# Antibody Fv design against a DUF6876 domain-containing protein

The target is a DUF6876 domain-containing protein: MTPAEKADHLTKELRRFTGTVTWFRHILFPKYLYTEGVRFLAEEAEAYWLIEMIFAFQTKPVIRNAGYFQAWDLIVHDNKTATLTCENGNCDLVFTHHLTFTDFPLPKVKMFFIHDTLLLTSEY

The starting Fv, with its heavy chain (HC) and light chain (LC) each numbered sequentially, is: VH: QVQLVQSGAEVKKPGSSVKVSCKASGGSLEASVISWVRQAPGQGLEWMGGIMTILDKTNYAQKFQGRVTITADESTSTAYMELSSLRSEDTAVYYCARAETFSTPDSPQDHLALAIWGQGTTVTVSS VL: QSALTQPASVSASPGQSITISCTGTSSDMGDDSSVSWYQQHPGKAPKLLIFDNRYRPSGVSHRFSGSKSGNTASLTISGLQAEDEADYYCSSLLGGFTFVFGTGTKVTVL

Structure prediction before any mutation:
Amino acid sequence: MTPAEKADHLTKELRRFTGTVTWFRHILFPKYLYTEGVRFLAEEAEAYWLIEMIFAFQTKPVIRNAGYFQAWDLIVHDNKTATLTCENGNCDLVFTHHLTFTDFPLPKVKMFFIHDTLLLTSEY
Amino acid sequence: QVQLVQSGAEVKKPGSSVKVSCKASGGSLEASVISWVRQAPGQGLEWMGGIMTILDKTNYAQKFQGRVTITADESTSTAYMELSSLRSEDTAVYYCARAETFSTPDSPQDHLALAIWGQGTTVTVSS
Amino acid sequence: QSALTQPASVSASPGQSITISCTGTSSDMGDDSSVSWYQQHPGKAPKLLIFDNRYRPSGVSHRFSGSKSGNTASLTISGLQAEDEADYYCSSLLGGFTFVFGTGTKVTVL
Repeated sequence: MTPAEKADHLTKELRRFTGTVTWFRHILFPKYLYTEGVRFLAEEAEAYWLIEMIFAFQTKPVIRNAGYFQAWDLIVHDNKTATLTCENGNCDLVFTHHLTFTDFPLPKVKMFFIHDTLLLTSEY
Repeated sequence: QVQLVQSGAEVKKPGSSVKVSCKASGGSLEASVISWVRQAPGQGLEWMGGIMTILDKTNYAQKFQGRVTITADESTSTAYMELSSLRSEDTAVYYCARAETFSTPDSPQDHLALAIWGQGTTVTVSS
Repeated sequence: QSALTQPASVSASPGQSITISCTGTSSDMGDDSSVSWYQQHPGKAPKLLIFDNRYRPSGVSHRFSGSKSGNTASLTISGLQAEDEADYYCSSLLGGFTFVFGTGTKVTVL
């Protein structure tokens, strides 16, 4: 499967996650949960690092002060760098993190972190 | 595929220090959990410590507390283990290993195991 | 932390099955522990065989199976083959990302 075919396949499969019946817990961050759609993304895109990064950033004061609703947006650039941003519930940009390298297969992905639970926007 | 490539063999005198590097190739160490494990000649594997790179958080085995320092440089995708006050019994092969997160089909709890290992670095401590 | 206890060696003929035990304290090996198993051929880095007590990562032969009961984990190698001659280590994940290894078992194929 070519990189473009993998990206198209993943984009199509992610749209099928419109809710969740099971919540998952990461051993390193037991306070937080994530959904079936987020687990699928982590497995198929080899992107547990993204989940782990978002959960780790919850220790930062600027993130803790963002409130119960956060919008996380990953933008992958053509040079294999990326930018991960967090907006609060008022659409204020509160955090930006630059990744010097990623092989993440999609040009972008957006997730919500709501009440200590990470979910795909399609699952909201 | 991430590969871990370690620095070359070292010969050290007692009382000195050694710093072993572990570089990620084909990936990065950002948001990684890296362990250091050693193996003396003819002996078993011994966990020395590890680092969660995103938080710069370290855990050390009690035996090595005070002598081992584990660090990471995310800009170069390299982790380091430094062992000080070397003794002859520190002669060993030193491995770095990256923990991977594994899902399980019958549990909502994800787990860690040491899935990716460097090739090992031989450190010989002799007078 | 003391190492987990394994037998020093186990031997059997090709085609037979062997079981390697791994025992620790309740703090190291209790009901919520996650045990992994590693194979190491001479001069090589360890290779992950089993995670979370009984699951095989992709590419590991179905001849390897794991189980855990009480404070004892077990690795079973069925249909023993010459290439299975190696050292085997258990490891328990202690809170967070701290690991403890077993003493190791040398498997000899007769």

All structures here are computed, and every effect on binding is a prediction drawn from them, not a measurement.

1. The first round puts arginine in place of HC Gly27, a CDR-H1 residue that grazes target Phe101. Predicted binding is essentially unchanged, and the starting design remains the parent sequence. The arginine forms salt bridges with target Glu46 and Asp103, but their value may be offset by the cost of desolvating and ordering a long side chain.

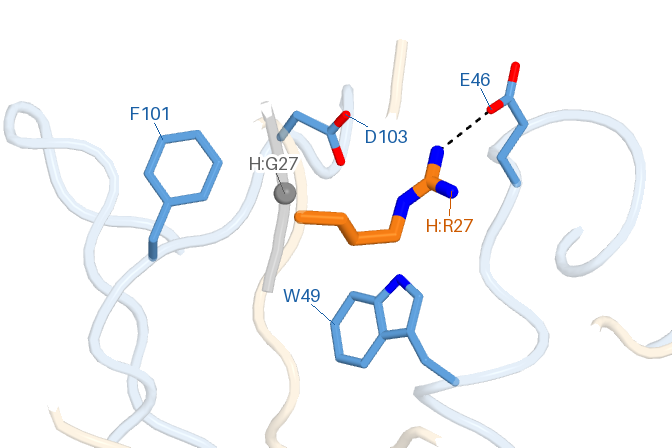
Arginine (orange) in place of HC Gly27 (gray), with target Glu46, Trp49, Phe101 and Asp103 in blue. The close-ups each come from a single predicted structure, whose polar contacts are dashed; a bond that most other predictions lack is treated as absent in the text.

2. Leucine goes in place of HC Ala31, which rests against Trp49 and Met53 on a target helix. The calculation disfavors the swap. Leucine reaches no new partner, and HC Asp110 loses a hydrogen bond to target Tyr48. The side chain may be too long for this site.

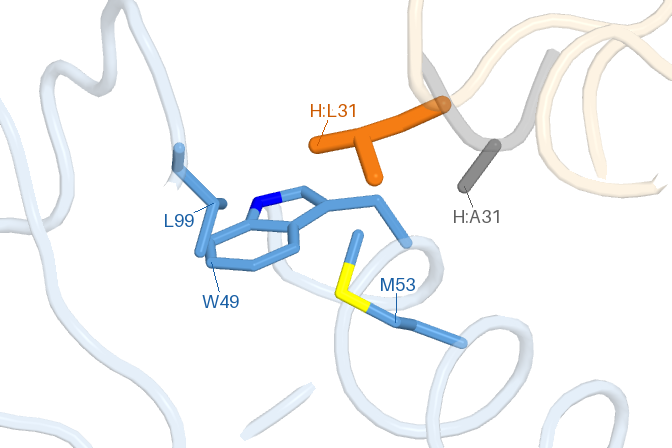
Leucine in place of HC Ala31, with target Trp49, Met53 and Leu99.

3. Phenylalanine is tried in place of HC Thr101, a CDR-H3 residue that hydrogen-bonds to target His26 and Glu52 and lies against His26 and Tyr48. This is predicted to diminish binding. The ring touches all three, plus target Ile27 and Leu28, but both hydrogen bonds disappear, as does one from HC Gln109 to the target Arg25 backbone. Wider nonpolar contact apparently cannot replace a well-placed hydroxyl.

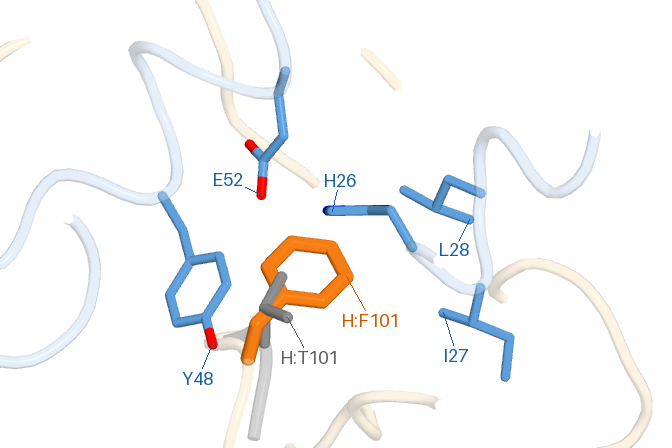
Phenylalanine in place of HC Thr101, with target His26, Ile27, Leu28, Tyr48 and Glu52.

4. This round combines glutamate in place of HC Gly26, leucine in place of both HC Gly27 and HC Val33, and tyrosine in place of LC Phe97. The glycines graze target Phe101, while target Leu28 meets the valine lightly and the phenylalanine closely. The set is disfavored by the calculation. All four new residues make only marginal contact, and HC Gln109 loses its bond to target Arg25. Looser packing around Leu28 is one possible cause.

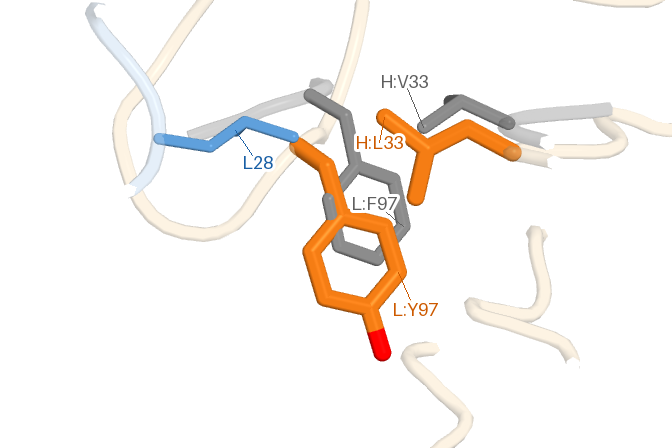
Tyrosine in place of LC Phe97 and leucine in place of HC Val33, with target Leu28.

5. Valine goes in place of HC Ala31, the neighbor of target Trp49 and Met53. The swap is predicted to boost binding and enters the parent sequence. Valine keeps the same partners, so the gain probably lies in fit: a short, branched side chain may fill this hydrophobic patch better than alanine without the excess length of leucine.

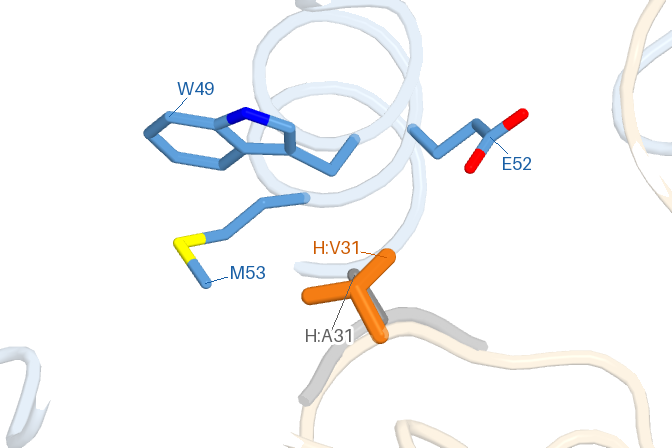
Valine in place of HC Ala31, with target Trp49, Glu52 and Met53.

6. Serine is tested in place of LC Phe97, the CDR-L3 residue that leans on target Leu28. The calculation disfavors it. Serine scarcely reaches the leucine, which suggests that this target loop benefits from substantial nonpolar cover.

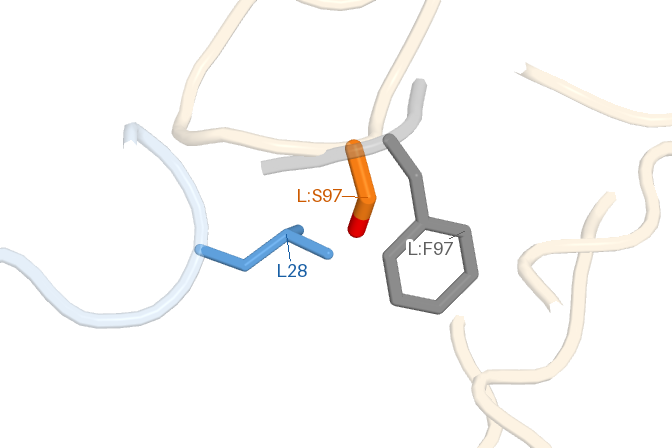
Serine in place of LC Phe97, with target Leu28.

7. Histidine in place of HC Gln109 is paired with phenylalanine in place of LC Gly96. The glutamine bonds to the target Arg25 backbone and contacts Ile27, and the glycine brushes target Ile27 and Leu28. Together the swaps are predicted to diminish binding. Histidine lies against Arg25 without the hydrogen bond, and phenylalanine meets Leu28. HC Ser103 and Ser107 lose contacts with target Arg39, as does HC Pro108 with target Phe24, so either swap may displace CDR-H3.

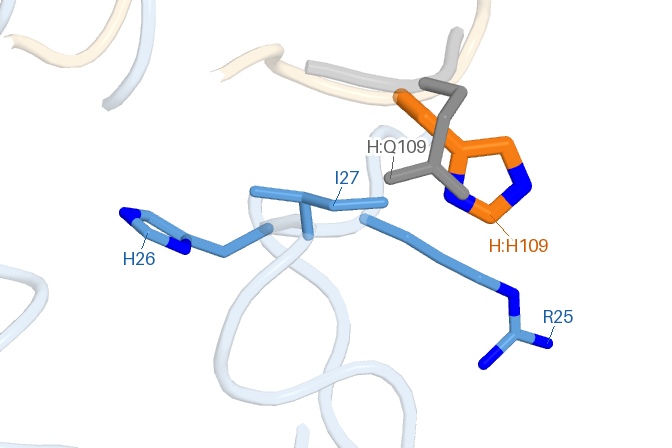
Histidine in place of HC Gln109, with target Arg25, His26 and Ile27.

8. The HC receives lysine in place of Glu100, aspartate in place of Ser107, glutamate in place of Gln109 and serine in place of Asp110. Glu100 has no stable target contact, the Ser107 backbone bonds to target Arg39, and Gln109 meets target Arg25 and Ile27. Asp110 engages the target through the Arg25 backbone, Tyr34, Tyr48 and a salt bridge with Arg39. The calculation favors the combination, and all four swaps join the parent sequence. HC Glu109 forms a salt bridge with target Arg25. HC Ser110 gives up target Tyr34 and Arg39 but adds a backbone bond to Ile27, while HC Lys100 and Asp107 make no lasting contact. The new bonds may outweigh the losses, though no single swap can be credited.

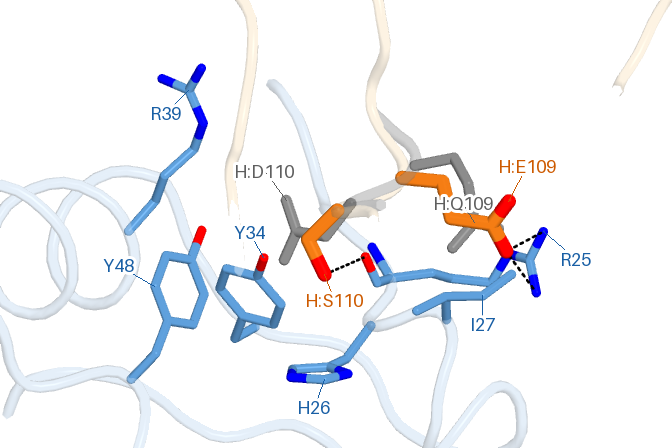
Serine in place of HC Asp110 and glutamate in place of HC Gln109, with target Arg25, Ile27, Tyr34, Arg39 and Tyr48.

9. The swaps are threonine in place of HC Glu30, serine in place of HC Val31, alanine in place of HC Ser103 and valine in place of LC Phe97. On the target, the old residues respectively contact Met53 and His97, Trp49 and Met53, Glu43 and Tyr48, and Leu28. The set is strongly disfavored by the calculation. Much of the packing survives and HC Ser31 bonds to the Trp49 backbone, but the hydrogen bonds from the replaced residues to His97, Glu43 and Tyr48 vanish. Those losses and the reduced nonpolar bulk may both contribute.

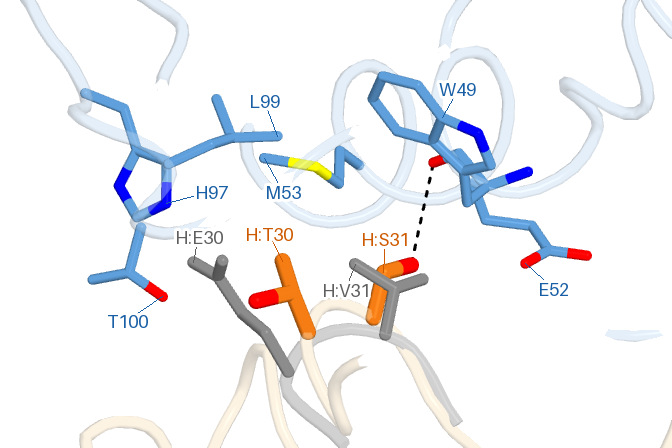
Serine in place of HC Val31 and threonine in place of HC Glu30, with target Trp49, Glu52, Met53 and His97.

10. Threonine goes in place of HC Glu109, and aspartate in place of HC Ser110. The glutamate pairs with target Arg25 and touches Ile27; the serine bonds to the backbone of both and rests on target Tyr48. The pair is predicted to boost binding and is carried into the parent sequence. HC Thr109 retains only Ile27. HC Asp110 keeps the backbone pairing, hydrogen-bonds to target Tyr34 and Tyr48, and restores the salt bridge with Arg39, which HC Ser103 and Asp107 now also contact. This network plausibly repays the lost Arg25 salt bridge.

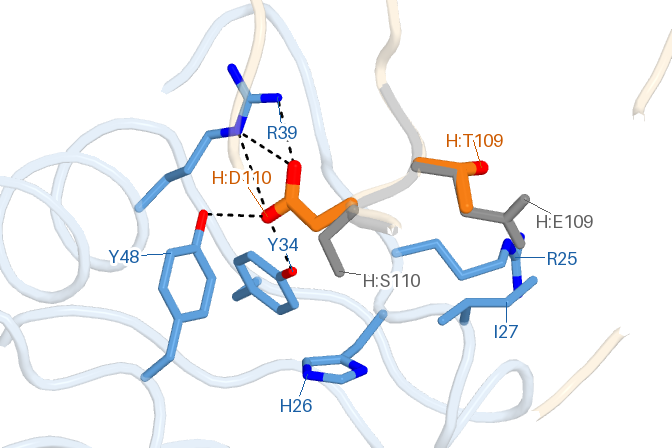
Aspartate in place of HC Ser110 and threonine in place of HC Glu109, with target Arg25, Ile27, Tyr34, Arg39 and Tyr48.

11. Asparagine is tried in place of LC Gly96, which skims target Ile27 and Leu28. The calculation is about neutral, and the parent sequence stands. Asparagine finds no stable partner, consistent with a position at the edge of the interface.

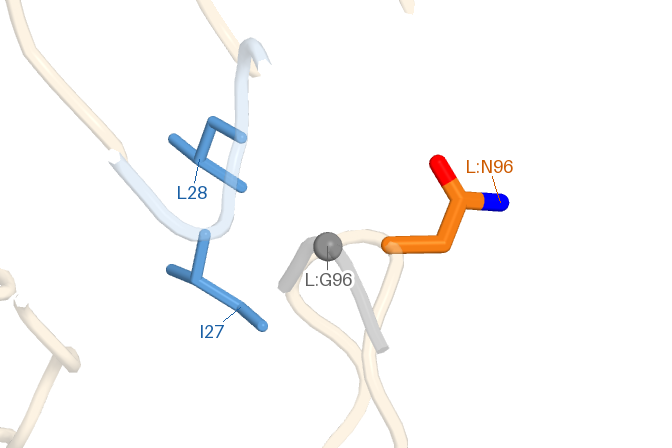
Asparagine in place of LC Gly96, with target Ile27 and Leu28.

12. The HC takes isoleucine in place of Val31, asparagine in place of Ser103, valine in place of Thr109 and threonine in place of Asp110. In order, the old side chains meet target Trp49 and Met53; Arg39 and Glu43; Ile27; and Tyr34, Arg39 and Tyr48. These swaps are predicted to diminish binding sharply. Most partners remain, and isoleucine adds target Glu52, but Arg39 loses both its salt bridge and its bond to the HC Asp107 backbone. That loss is a likely contributor, although crowding by the larger residues is also possible.

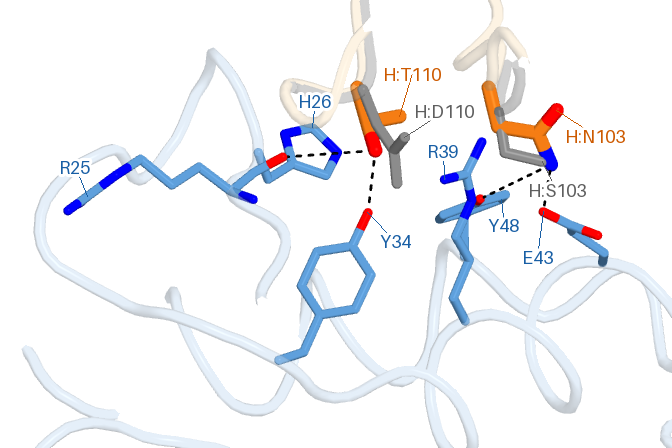
Threonine in place of HC Asp110 and asparagine in place of HC Ser103, with target Tyr34, Arg39, Glu43 and Tyr48.

13. Threonine in place of HC Val33 accompanies asparagine in place of HC Asp110. The valine only brushes target Leu28, whereas the aspartate links target Tyr34, Arg39 and Tyr48. The calculation disfavors the pair. Asparagine preserves the backbone pairing and both tyrosine hydrogen bonds, but Arg39 again loses its salt bridge and its bond to HC Asp107. Since the shape barely changes, the missing charge is the likeliest cause, though the Val33 swap may contribute.

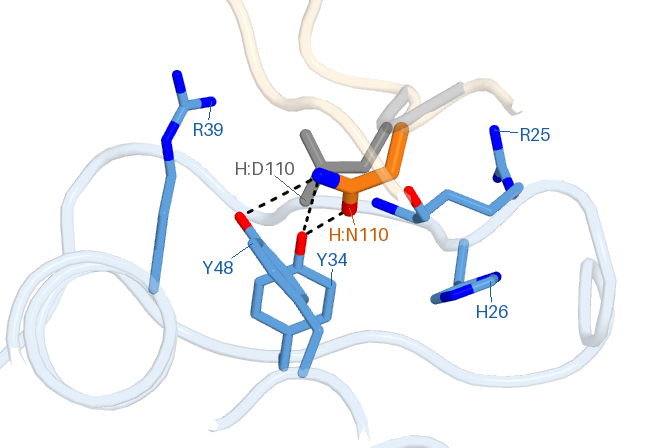
Asparagine in place of HC Asp110, with target Arg25, Tyr34, Arg39 and Tyr48.

14. This round gives the HC isoleucine in place of Val31, alanine in place of Val33, valine in place of Thr101 and proline in place of Ser103. Val31 sits against target Trp49 and Met53, and Val33 grazes target Leu28. Thr101 hydrogen-bonds to target His26 and Glu52, and Ser103 to target Glu43. The calculation strongly disfavors the result. HC Val101 and Pro103 still touch the target but cannot make those bonds, HC Ile31 and Ala33 have no stable contact, and HC Glu30 loses its bond to target His97. Removal of two hydroxyls and a shift of CDR-H1 could each be responsible.

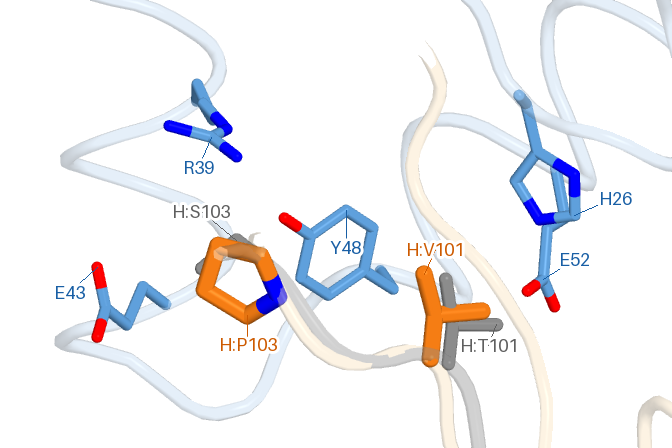
Valine in place of HC Thr101 and proline in place of HC Ser103, with target His26, Arg39, Glu43, Tyr48 and Glu52.

15. The sole swap is leucine in place of HC Asp110, whose carboxylate engages target Tyr34, Arg39 and Tyr48. It is predicted to diminish binding greatly. Leucine keeps the backbone pairing and lies against target His26 and both tyrosines, but the side-chain hydrogen bonds and salt bridge are gone. HC Ser103 and Asp107 also lose Arg39, and HC Thr101 loses its bond to His26. Despite its aromatic lining, this site appears to need a polar group.

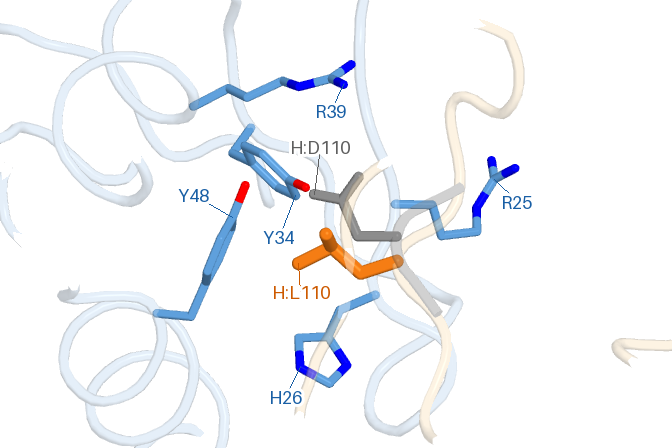
Leucine in place of HC Asp110, with target His26, Tyr34, Arg39 and Tyr48.

16. Tyrosine goes in place of HC Leu55, lysine in place of HC Pro108, phenylalanine in place of HC Leu112 and serine in place of LC Gly95. On the target, the old residues respectively meet Ala56, the Arg25 backbone, Ile27 and Leu28, and, faintly, Ile27. The combination is disfavored by the calculation. Tyrosine adds target Phe29, Thr59 and a bond to the Ala56 backbone, lysine adds target Thr22, phenylalanine keeps the same partners, and serine has none. However, HC Ser103 and Asp107 lose target Arg39, so the added bulk may unsettle CDR-H3.

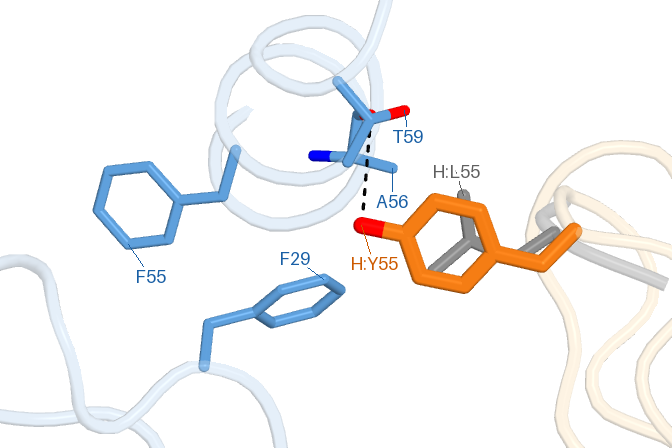
Tyrosine in place of HC Leu55, with target Phe29, Phe55, Ala56 and Thr59.

17. Lysine in place of HC Pro108 is combined with isoleucine in place of HC Leu112. The proline pairs with the target Arg25 backbone, and the leucine covers target Ile27 and Leu28. Predicted binding stays about level, so the parent sequence is retained. These contacts persist, lysine reaches target Thr22, and HC His111 meets Ile27. The contacts do not explain why the additions bring no gain.

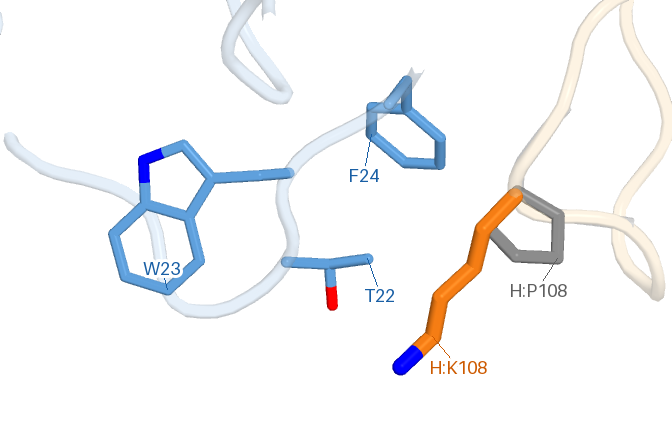
Lysine in place of HC Pro108, with target Thr22, Trp23 and Phe24.

The best design overall is the parent sequence from round 10: VH: QVQLVQSGAEVKKPGSSVKVSCKASGGSLEVSVISWVRQAPGQGLEWMGGIMTILDKTNYAQKFQGRVTITADESTSTAYMELSSLRSEDTAVYYCARAKTFSTPDDPTDHLALAIWGQGTTVTVSS VL: QSALTQPASVSASPGQSITISCTGTSSDMGDDSSVSWYQQHPGKAPKLLIFDNRYRPSGVSHRFSGSKSGNTASLTISGLQAEDEADYYCSSLLGGFTFVFGTGTKVTVL

The calculation strongly favors it over the start, and its interface is predicted with confidence. All its differences lie in the HC: valine in place of Ala31, lysine in place of Glu100, aspartate in place of Ser107 and threonine in place of Gln109. Only the valine swap is tested alone.

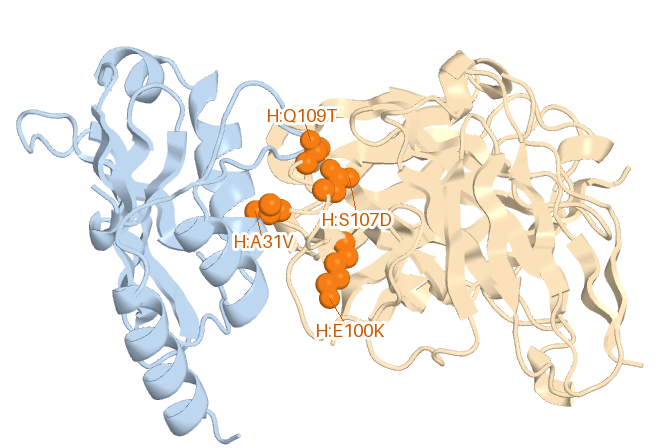
The final complex, with the target in pale blue, the Fv in pale orange and the side chains that differ from the start as orange spheres.

Against this target, the predictions favor a polar CDR-H3 center flanked by hydrophobic contacts. Aspartate is preferred at HC 110, where it joins target Arg39, Tyr34 and Tyr48 while the backbone at HC 108 and 110 pairs with the target loop at Arg25 and Ile27. Serine at HC 110 appears in one favored combination, but a pair of swaps restoring aspartate surpasses it. Small hydroxyl side chains seem to suit HC 101, facing target His26 and Glu52, and HC 103, facing target Glu43. The evidence for HC 103, as for the bond between HC Glu30 and target His97, comes only from combined swaps.

On the flanks, the predictions favor compact valine at HC 31 against target Trp49 and Met53, and phenylalanine at LC 97 against target Leu28. The best design also keeps nonpolar HC Met52 and Leu112 on that same target loop, and HC Ile54 and Leu55 on target Ala56. The predictions argue against leucine at HC 31 or 110, phenylalanine at HC 101, a small polar residue at LC 97, and extra bulk that adds peripheral contacts at the expense of the network around target Arg39.